# Reading a nanobody's interface with FliS

The starting design is a 120-residue nanobody that lies against a helical face of the flagellar biosynthesis protein FliS from Nocardioidaceae, using both its CDR loops and its framework.

Target sequence: MYGNTSMSGRGARNAYVDNSVATASPERLLVMLCDRLVLDVQRGVAALRGGMPGEAHSQLVHAQEVVTHLRSTLRVEGWDGGPGLASLYDWLHAQLVQANIRKDAALAEGCLSLAQDLASTWREAALQAAAPTQ

Starting nanobody: QWQLVESGGGLVQAGGSLRLSCTASGFTFSDHSMAWYRQTAGNEREWVAFIYDEESTFYAKSVKGRFTISRDNAKNTVYLQMNSLKPEDTAVYYCATVEQDDEGTPTTHWGQGTPVTVSS

Structure prediction before any mutation:
């Protein structure tokens, strides 16, 4: 139980009162995860195009882990994103798995475009949440 | 066995509209998410839209507000309504779905594609 909770991580974040990371909004955290996802997939695509399947594997597997983390936020953040957003994350995860298994650059490019649109969507949401009361 | 057949592509002037259809067979259509992709002359494949159900649709930034994805589960068909078309929308459009085997390994099924040309 101790290792399955975010208690140690959340406690550590609360202890960093004078650290701006400790005050990040939930939407900003999602943007940071999506930005990492975009980077992983960009590097995966470049590795596939460059004939480096070992590097592609490393990047695309890490991308899959980031998507799994994004999906987990739907339960922890109390998001009622519904089956639609969960389904979109599951779709992206499946595409990343297949792109890596088949070393398929075109499929990985589709993953990249989707990841970029996710990052943009969460960035827009973060801007909306941070906007001054008007 | 899993088959996806796109239709409705063609030549249209900028500012015009087209409606693409993708009819599915060989699986329980209502259980599967559907997506549209497009492939341009540069051979880059780009995600366009995704649908789980009527309330769960997602769009690429480049098409949001102009394109609408929908589905009719009784007809085993997913649609892409494309309005306010631009020359940069010129591509071959593909619908897609994912099959997972008993071990959870995914396979993406693609249609043959339907070409769309938007003239200026």
């Amino acid at each position: 139980m101790y290792g399955n909770t975010s208690m140690s991580g959340r406690g550590a974040r609360n202890a960093y009162v004078d650290n701006s990371v400790a005050t990040a909004s939930p939407e900003r955290l999602l943007v940071m995860l999506c930005d990492r996802l975009v980077l992983d997939v960009q590097r995966g695509v470049a590795a596939l195009r460059g004939g480096m399947p070992g590097e592609a594997h490393s990047q695309l597997v890490h991308a899959q882990e980031v998507v799994t983390h994004l999906r987990s936020t739907l339960r922890v953040e109390g998001w009622d994103g519904g089956p639609g957003l969960a389904s979109l994350y599951d779709w992206l995860h499946a595409q990343l798995v297949q792109a890596n298994i088949r070393k398929d650059a075109a499929l990985a490019e589709g993953c990249l475009s989707l990841a970029q649109d996710l990052a943009s969507t969460w960035r827009e949401a973060a801007l909306q949440a941070a906007a001054p009361t008007q | 066995q899993w088959q996806l057949v796109e239709s409705g592509g063609g030549l249209v002037q900028a500012g015009g509209s087209l409606r693409l259809s993708c009819t599915a067979s060989g699986f329980t259509f209502s259980d599967h998410s559907m997506a549209w992709y497009r492939q341009t002359a540069g051979n880059e494949r780009e995600w366009v839209a995704f649908i789980y159900d009527e309330e769960s649709t997602f769009y690429a930034k480049s098409v949001k507000g102009r394109f609408t994805i929908s589905r009719d589960n009784a007809k085993n068909t997913v649609y892409l309504q494309m309005n306010s078309l631009k020359p940069e929308d010129t591509a071959v459009y593909y619908c897609a779905t994912v099959e997972q085997d008993d071990e959870g390994t995914p396979t993406t099924h693609w249609g043959q594609g339907t070409p769309v040309t938007v003239s200026s």

Residues are numbered sequentially along each chain, not by an antibody scheme. The target's Trp91 sits among the binder's Ala35, Tyr37, Phe50, Ala96 and Val98. To one side, CDR2 covers the target from Pro83 to Leu88; to the other, CDR3 meets the stretch from Ala94 to Gln98. The binder's framework Trp47 rests on target Leu114 and Asp117.

All structures here are computed, so every effect on binding is a prediction, not a measurement. Each variant makes one substitution in the binder and is compared with the parent, the best design so far.

## The CDR3 side

Q: Is Thr108Val likely to harm binding?

A: Yes, it is predicted to be very harmful. The binder's Thr108 hydrogen-bonds to target Gln95, and with valine the nanobody cannot be placed reliably. Valine has nearly the same shape but a methyl in place of the hydroxyl, which suggests that the polar contact matters. The parent stays.

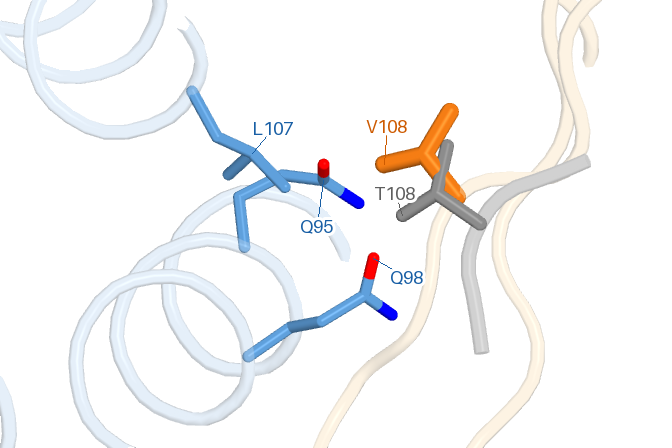
Thr108Val overlaid on the parent's pose, with the old side chain in gray, the new one in orange, and target Gln95, Gln98 and Leu107 in blue. Dashes in these pictures mark polar contacts in a single prediction; the text follows the consensus of the predictions, so the two can differ.

Q: Should we expect Ala96Val to boost binding?

A: Yes, a large boost is predicted. Alanine and valine both lie against target Trp91, so the partner is unchanged. Valine's extra methyl groups probably fill the space beside the indole ring more snugly. This variant becomes the parent.

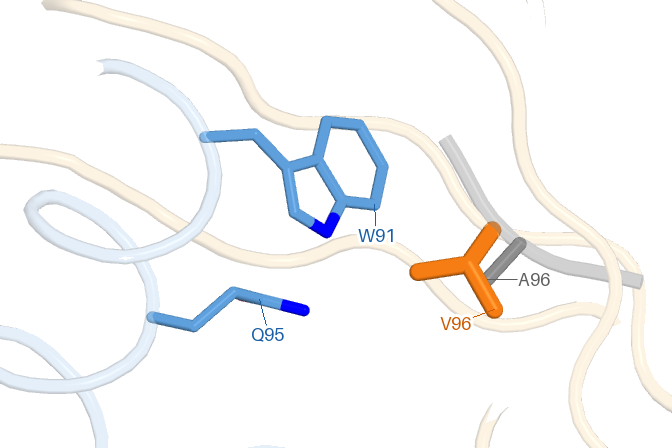
Ala96Val beside target Trp91 and Gln95.

## Along CDR2

Q: Would Thr57Ile count as an affinity-maturing substitution?

A: No, it erodes predicted affinity and is set aside. Either residue only grazes target Tyr2 and Gly3. Elsewhere, binder Lys61 gains contact with target Ser120, while binder Ser33 loses its hydrogen bond to target Ser87. These mixed changes do not clearly explain the decline.

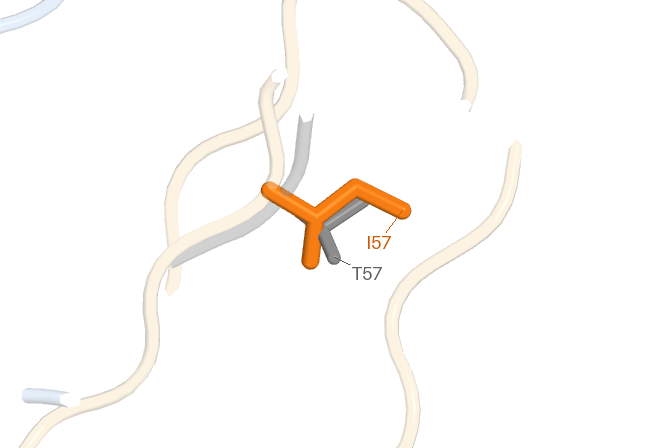
Thr57Ile, with no target residue near enough to draw.

Q: Say we put Glu55Gly into the binder. Gain, loss, or no real change?

A: A large predicted loss. Binder Glu55 has no steady partner on the target, yet the variant finds no dependable binding position. Direct contacts cannot account for this; glycine's flexibility may loosen the CDR2 loop. Glutamate stays.

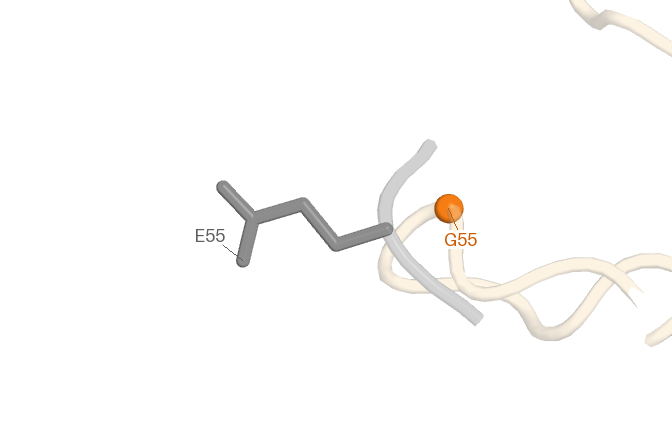
Glu55Gly overlaid on the parent's pose, with no target residue within drawing range.

## Opposite the target's Gln95

Q: Is Thr108Pro likely to hurt binding?

A: Yes, severe harm is predicted. In the current parent, Thr108 bonds to target Gln95 and also touches target Leu107. Proline instead meets target Gln98 and Arg102, the nanobody shifts, and its Ser33 loses contact with target Trp91. Both the missing hydroxyl and proline's constrained backbone may contribute.

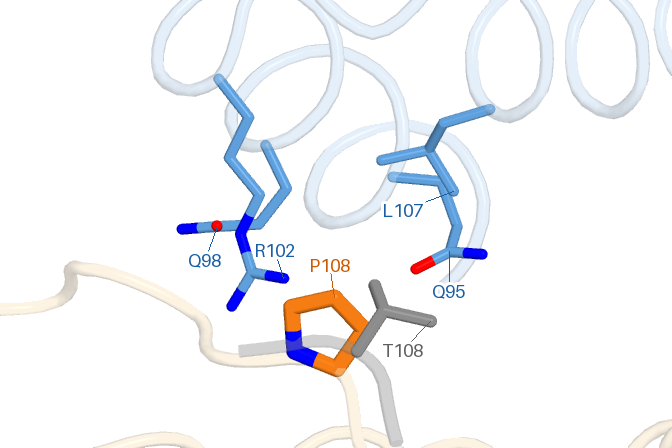
Thr108Pro with target Gln95, Gln98, Arg102 and Leu107.

Q: Should we expect a boost from Thr108His?

A: No, expect a steep decline. Threonine's contacts with target Gln95 and Leu107 give way to a complex too uncertain to interpret. Histidine can form hydrogen bonds, so polarity alone seems insufficient. Taken with valine and proline, it suggests a need for a small side chain bearing a hydroxyl, and the parent keeps Thr108.

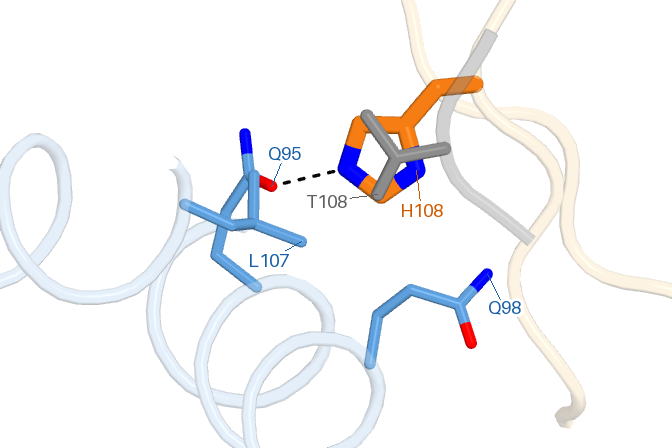
Thr108His with target Gln95, Gln98 and Leu107.

## The patch around the target's Leu88

Q: Would Phe58Ile mature affinity?

A: No, predicted affinity falls sharply. This CDR2 phenylalanine spans target Met1, Tyr2, Gly84, Leu85 and Leu88, whereas isoleucine reaches only Leu88. Binder Thr108 gains hydrogen bonding to target Gln98, apparently without compensating. A broad ring probably suits the shallow surface that a glycine leaves on a helix.

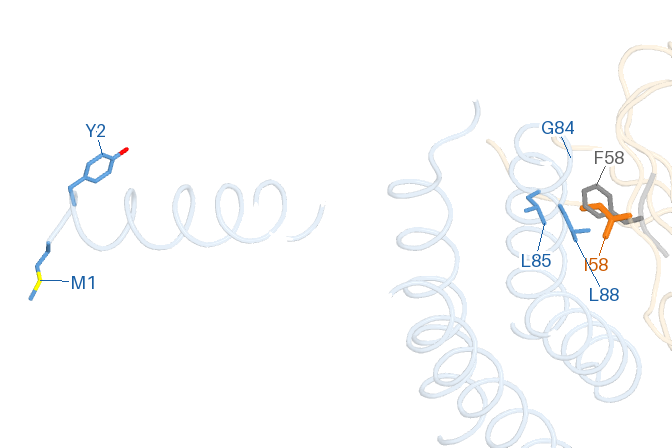
Phe58Ile with target Met1, Tyr2, Gly84, Leu85 and Leu88.

Q: Suppose the binder carries Phe50Ile. Does binding gain, lose, or hold steady?

A: It is predicted to lose heavily. Binder Phe50, also in CDR2, presses against target Ser87, Leu88 and Trp91; with isoleucine, no trustworthy arrangement emerges. Isoleucine is hydrophobic too, but may lack the reach and flat face to bridge these residues.

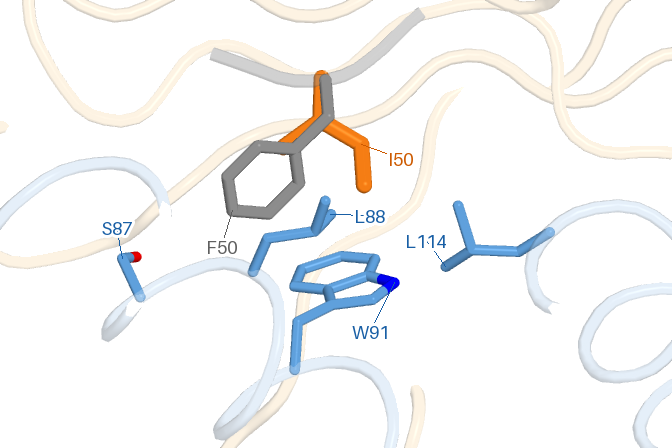
Phe50Ile overlaid on the parent's pose, with target Ser87, Leu88, Trp91 and Leu114.

Q: Is Phe50Val likely to be harmful?

A: Yes, the computed penalty is large. The nanobody's placement again becomes uncertain. Valine is smaller still, and would presumably leave a gap where the ring meets target Ser87, Leu88 and Trp91.

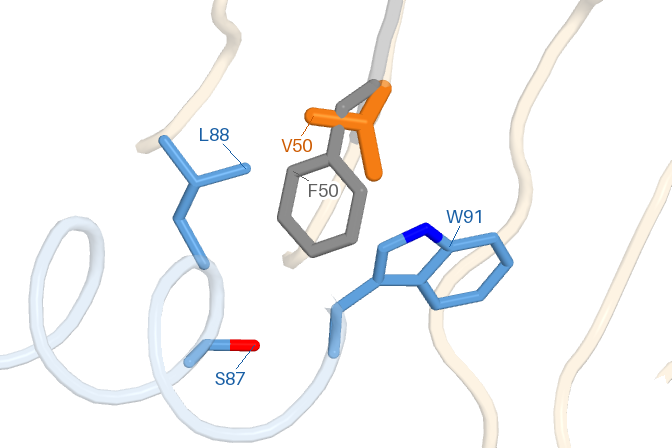
Phe50Val overlaid on the parent's pose, with target Ser87, Leu88 and Trp91.

Q: Should we expect Phe50Gln to strengthen binding?

A: No, expect much weaker binding, again without a well-defined complex. Glutamine has more reach than valine but would bring a polar amide against target Leu88 and Trp91. Every replacement tried here removes the aromatic ring, the likeliest common cause. The parent retains both Phe50 and Phe58.

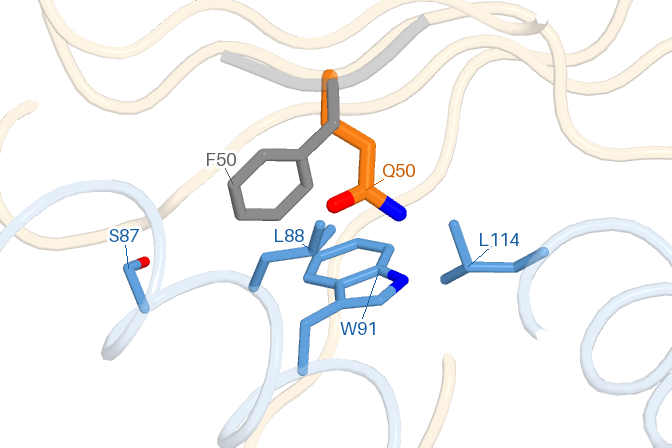
Phe50Gln overlaid on the parent's pose, with target Ser87, Leu88, Trp91 and Leu114.

## Light contacts in CDR2 and CDR3

Q: Would Thr107Leu be considered affinity-maturing?

A: No, modelled affinity drops a long way. Binder Thr107 in CDR3 only brushes target Gln98 and Arg102, yet the leucine variant has no convincing fit. Such faint contacts explain little, though threonine may help shape the loop between the binder's Pro106 and Thr108.

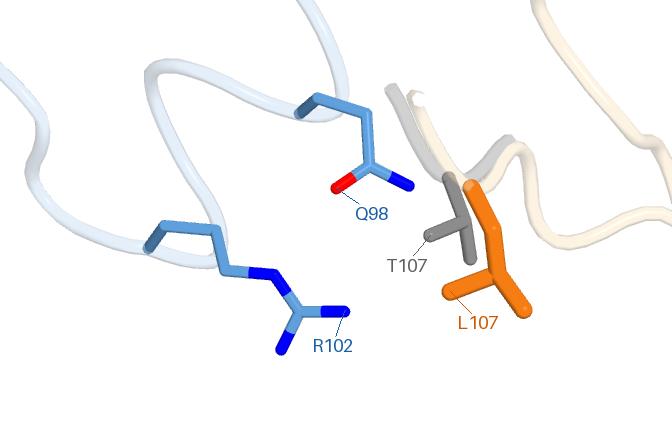
Thr107Leu near target Gln98 and Arg102.

Q: Say we introduce Ser56Trp. Gain, loss, or little difference?

A: A large computed loss. In this parent, Ser56 of CDR2 just skims target Gly84, and with tryptophan the binding geometry is unresolved. There may simply be too little room for an indole.

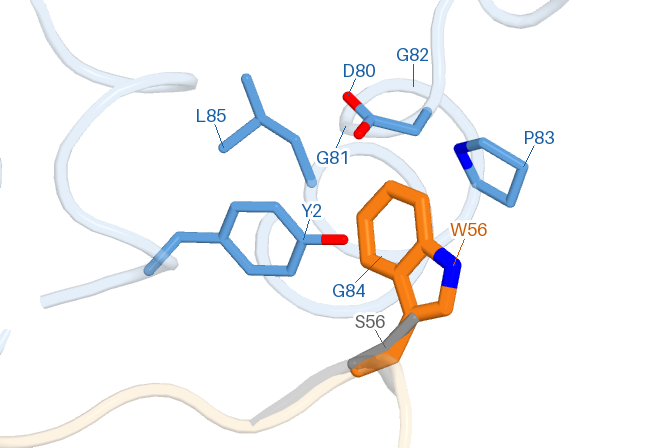
Ser56Trp overlaid on the parent's pose, with target Tyr2 and the stretch from Asp80 to Leu85.

Q: Is Thr97Phe likely to damage binding?

A: Yes, heavy damage is predicted. Binder Thr97 hardly reaches target Trp91, and the variant cannot be positioned with any certainty. Its neighbours Val96 and Val98 face that tryptophan, so residue 97 probably points elsewhere, where a ring could disturb the nanobody's own loops. None of these three substitutions is kept.

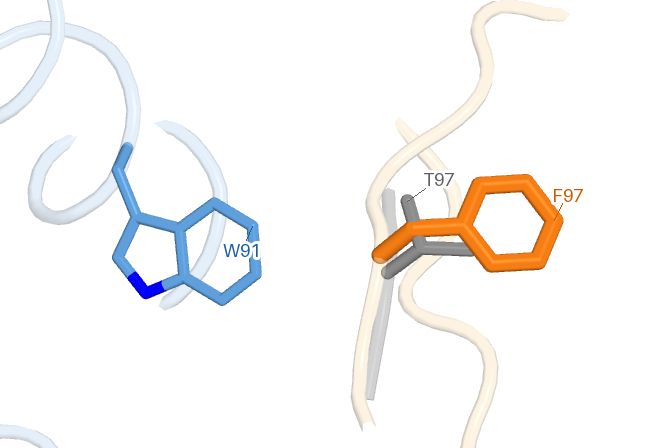
Thr97Phe near target Trp91.

## CDR2 between the target's N-terminus and helix

Q: Should we expect Tyr59Leu to boost binding?

A: Yes, a boost is predicted. The backbone-to-backbone hydrogen bond at this position moves from target Met1 to Tyr2. Binder Glu54 also gains a backbone hydrogen bond with target Asn4, and binder Lys61 settles against target Tyr2. Leucine may act indirectly, letting the target's tail lie more comfortably along CDR2. This variant, which retains Val96, becomes the parent.

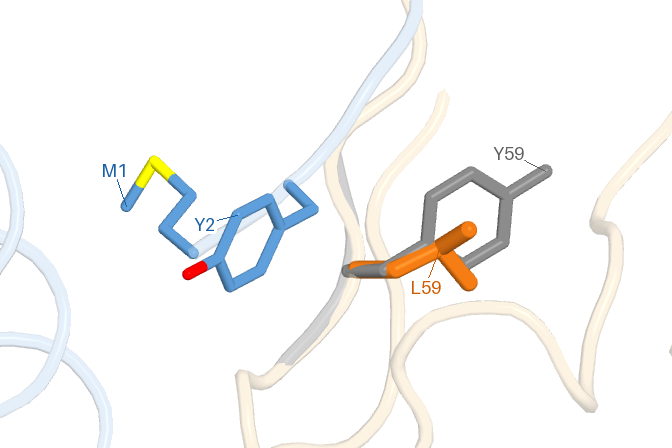
Tyr59Leu with target Met1 and Tyr2.

Q: Would Phe58Arg be an affinity-maturing step?

A: No, it greatly erodes predicted affinity. The parent's ring now contacts target Met1, Thr5, Met7, Gly84, Leu85 and Leu88. With arginine, the nanobody sits differently and the new side chain meets target Met32. A charge seems ill suited to the original, largely nonpolar patch and, as with isoleucine, the ring is gone. Phenylalanine stays.

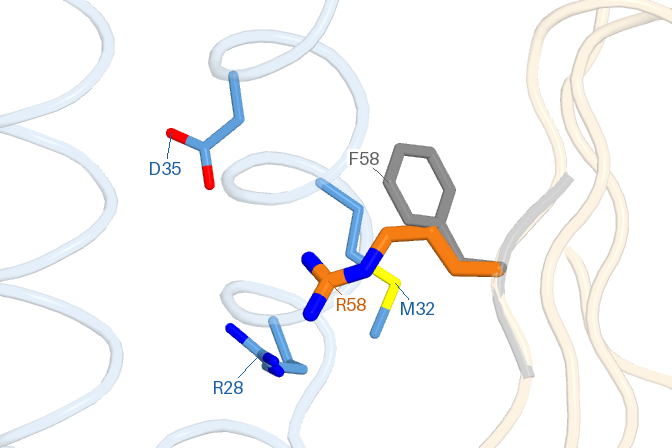
Phe58Arg with the parent overlaid on the new pose, near target Arg28, Met32 and Asp35.

Q: Say the binder takes on Tyr52Thr. Gain, loss, or no real change?

A: A predicted gain, and the substitution is kept. Tyrosine touches target Pro83 and Ser87, while threonine touches only Ser87. Hydrogen bonds from binder Ser33 to target Ser87 and from binder Glu54 to target Asn4 also disappear. These losses do not explain the improvement; perhaps the smaller side chain lets CDR2 seat more easily.

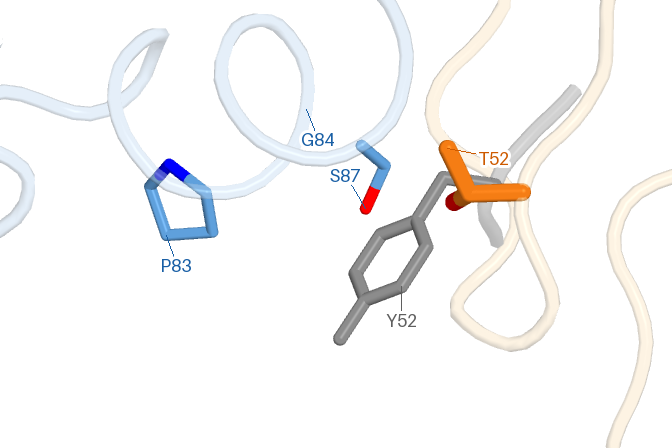
Tyr52Thr with target Pro83, Gly84 and Ser87.

## The whole interface

The best design overall combines Ala96Val, Tyr59Leu and Tyr52Thr, and is predicted to bind far better than the start.

Final nanobody: QWQLVESGGGLVQAGGSLRLSCTASGFTFSDHSMAWYRQTAGNEREWVAFITDEESTFLAKSVKGRFTISRDNAKNTVYLQMNSLKPEDTAVYYCVTVEQDDEGTPTTHWGQGTPVTVSS

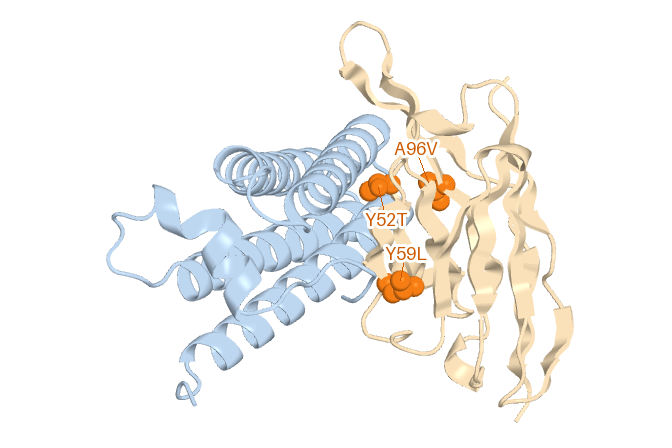
The final complex, with the target in pale blue, the binder in pale orange, and the substituted side chains Thr52, Leu59 and Val96 as orange spheres.

What does FliS want from a binder? The predictions favor a snug, mostly hydrophobic surround for its Trp91, supplied by the binder's Ser33, Ala35, Tyr37, Phe50, Val96 and Val98, with valine preferred to alanine at 96. They favor aromatic rings at binder positions 50 and 58 over target Leu88, and a small hydroxyl-bearing residue at 108 opposite target Gln95.

Around this core, binder Trp47 covers target Leu114 and Asp117, and binder Lys61 forms a salt bridge with target Glu124, though no variant tests either position. In CDR2, the predictions prefer threonine to tyrosine at 52, and leucine to tyrosine at 59, where the backbone pairs with the target's N-terminal tail.

They disfavor replacing either of the two rings or Thr108, putting glycine at 55, and adding hydrophobic bulk at binder positions 56, 57, 97 or 107. A residue that scarcely contacts the target is not necessarily free to change.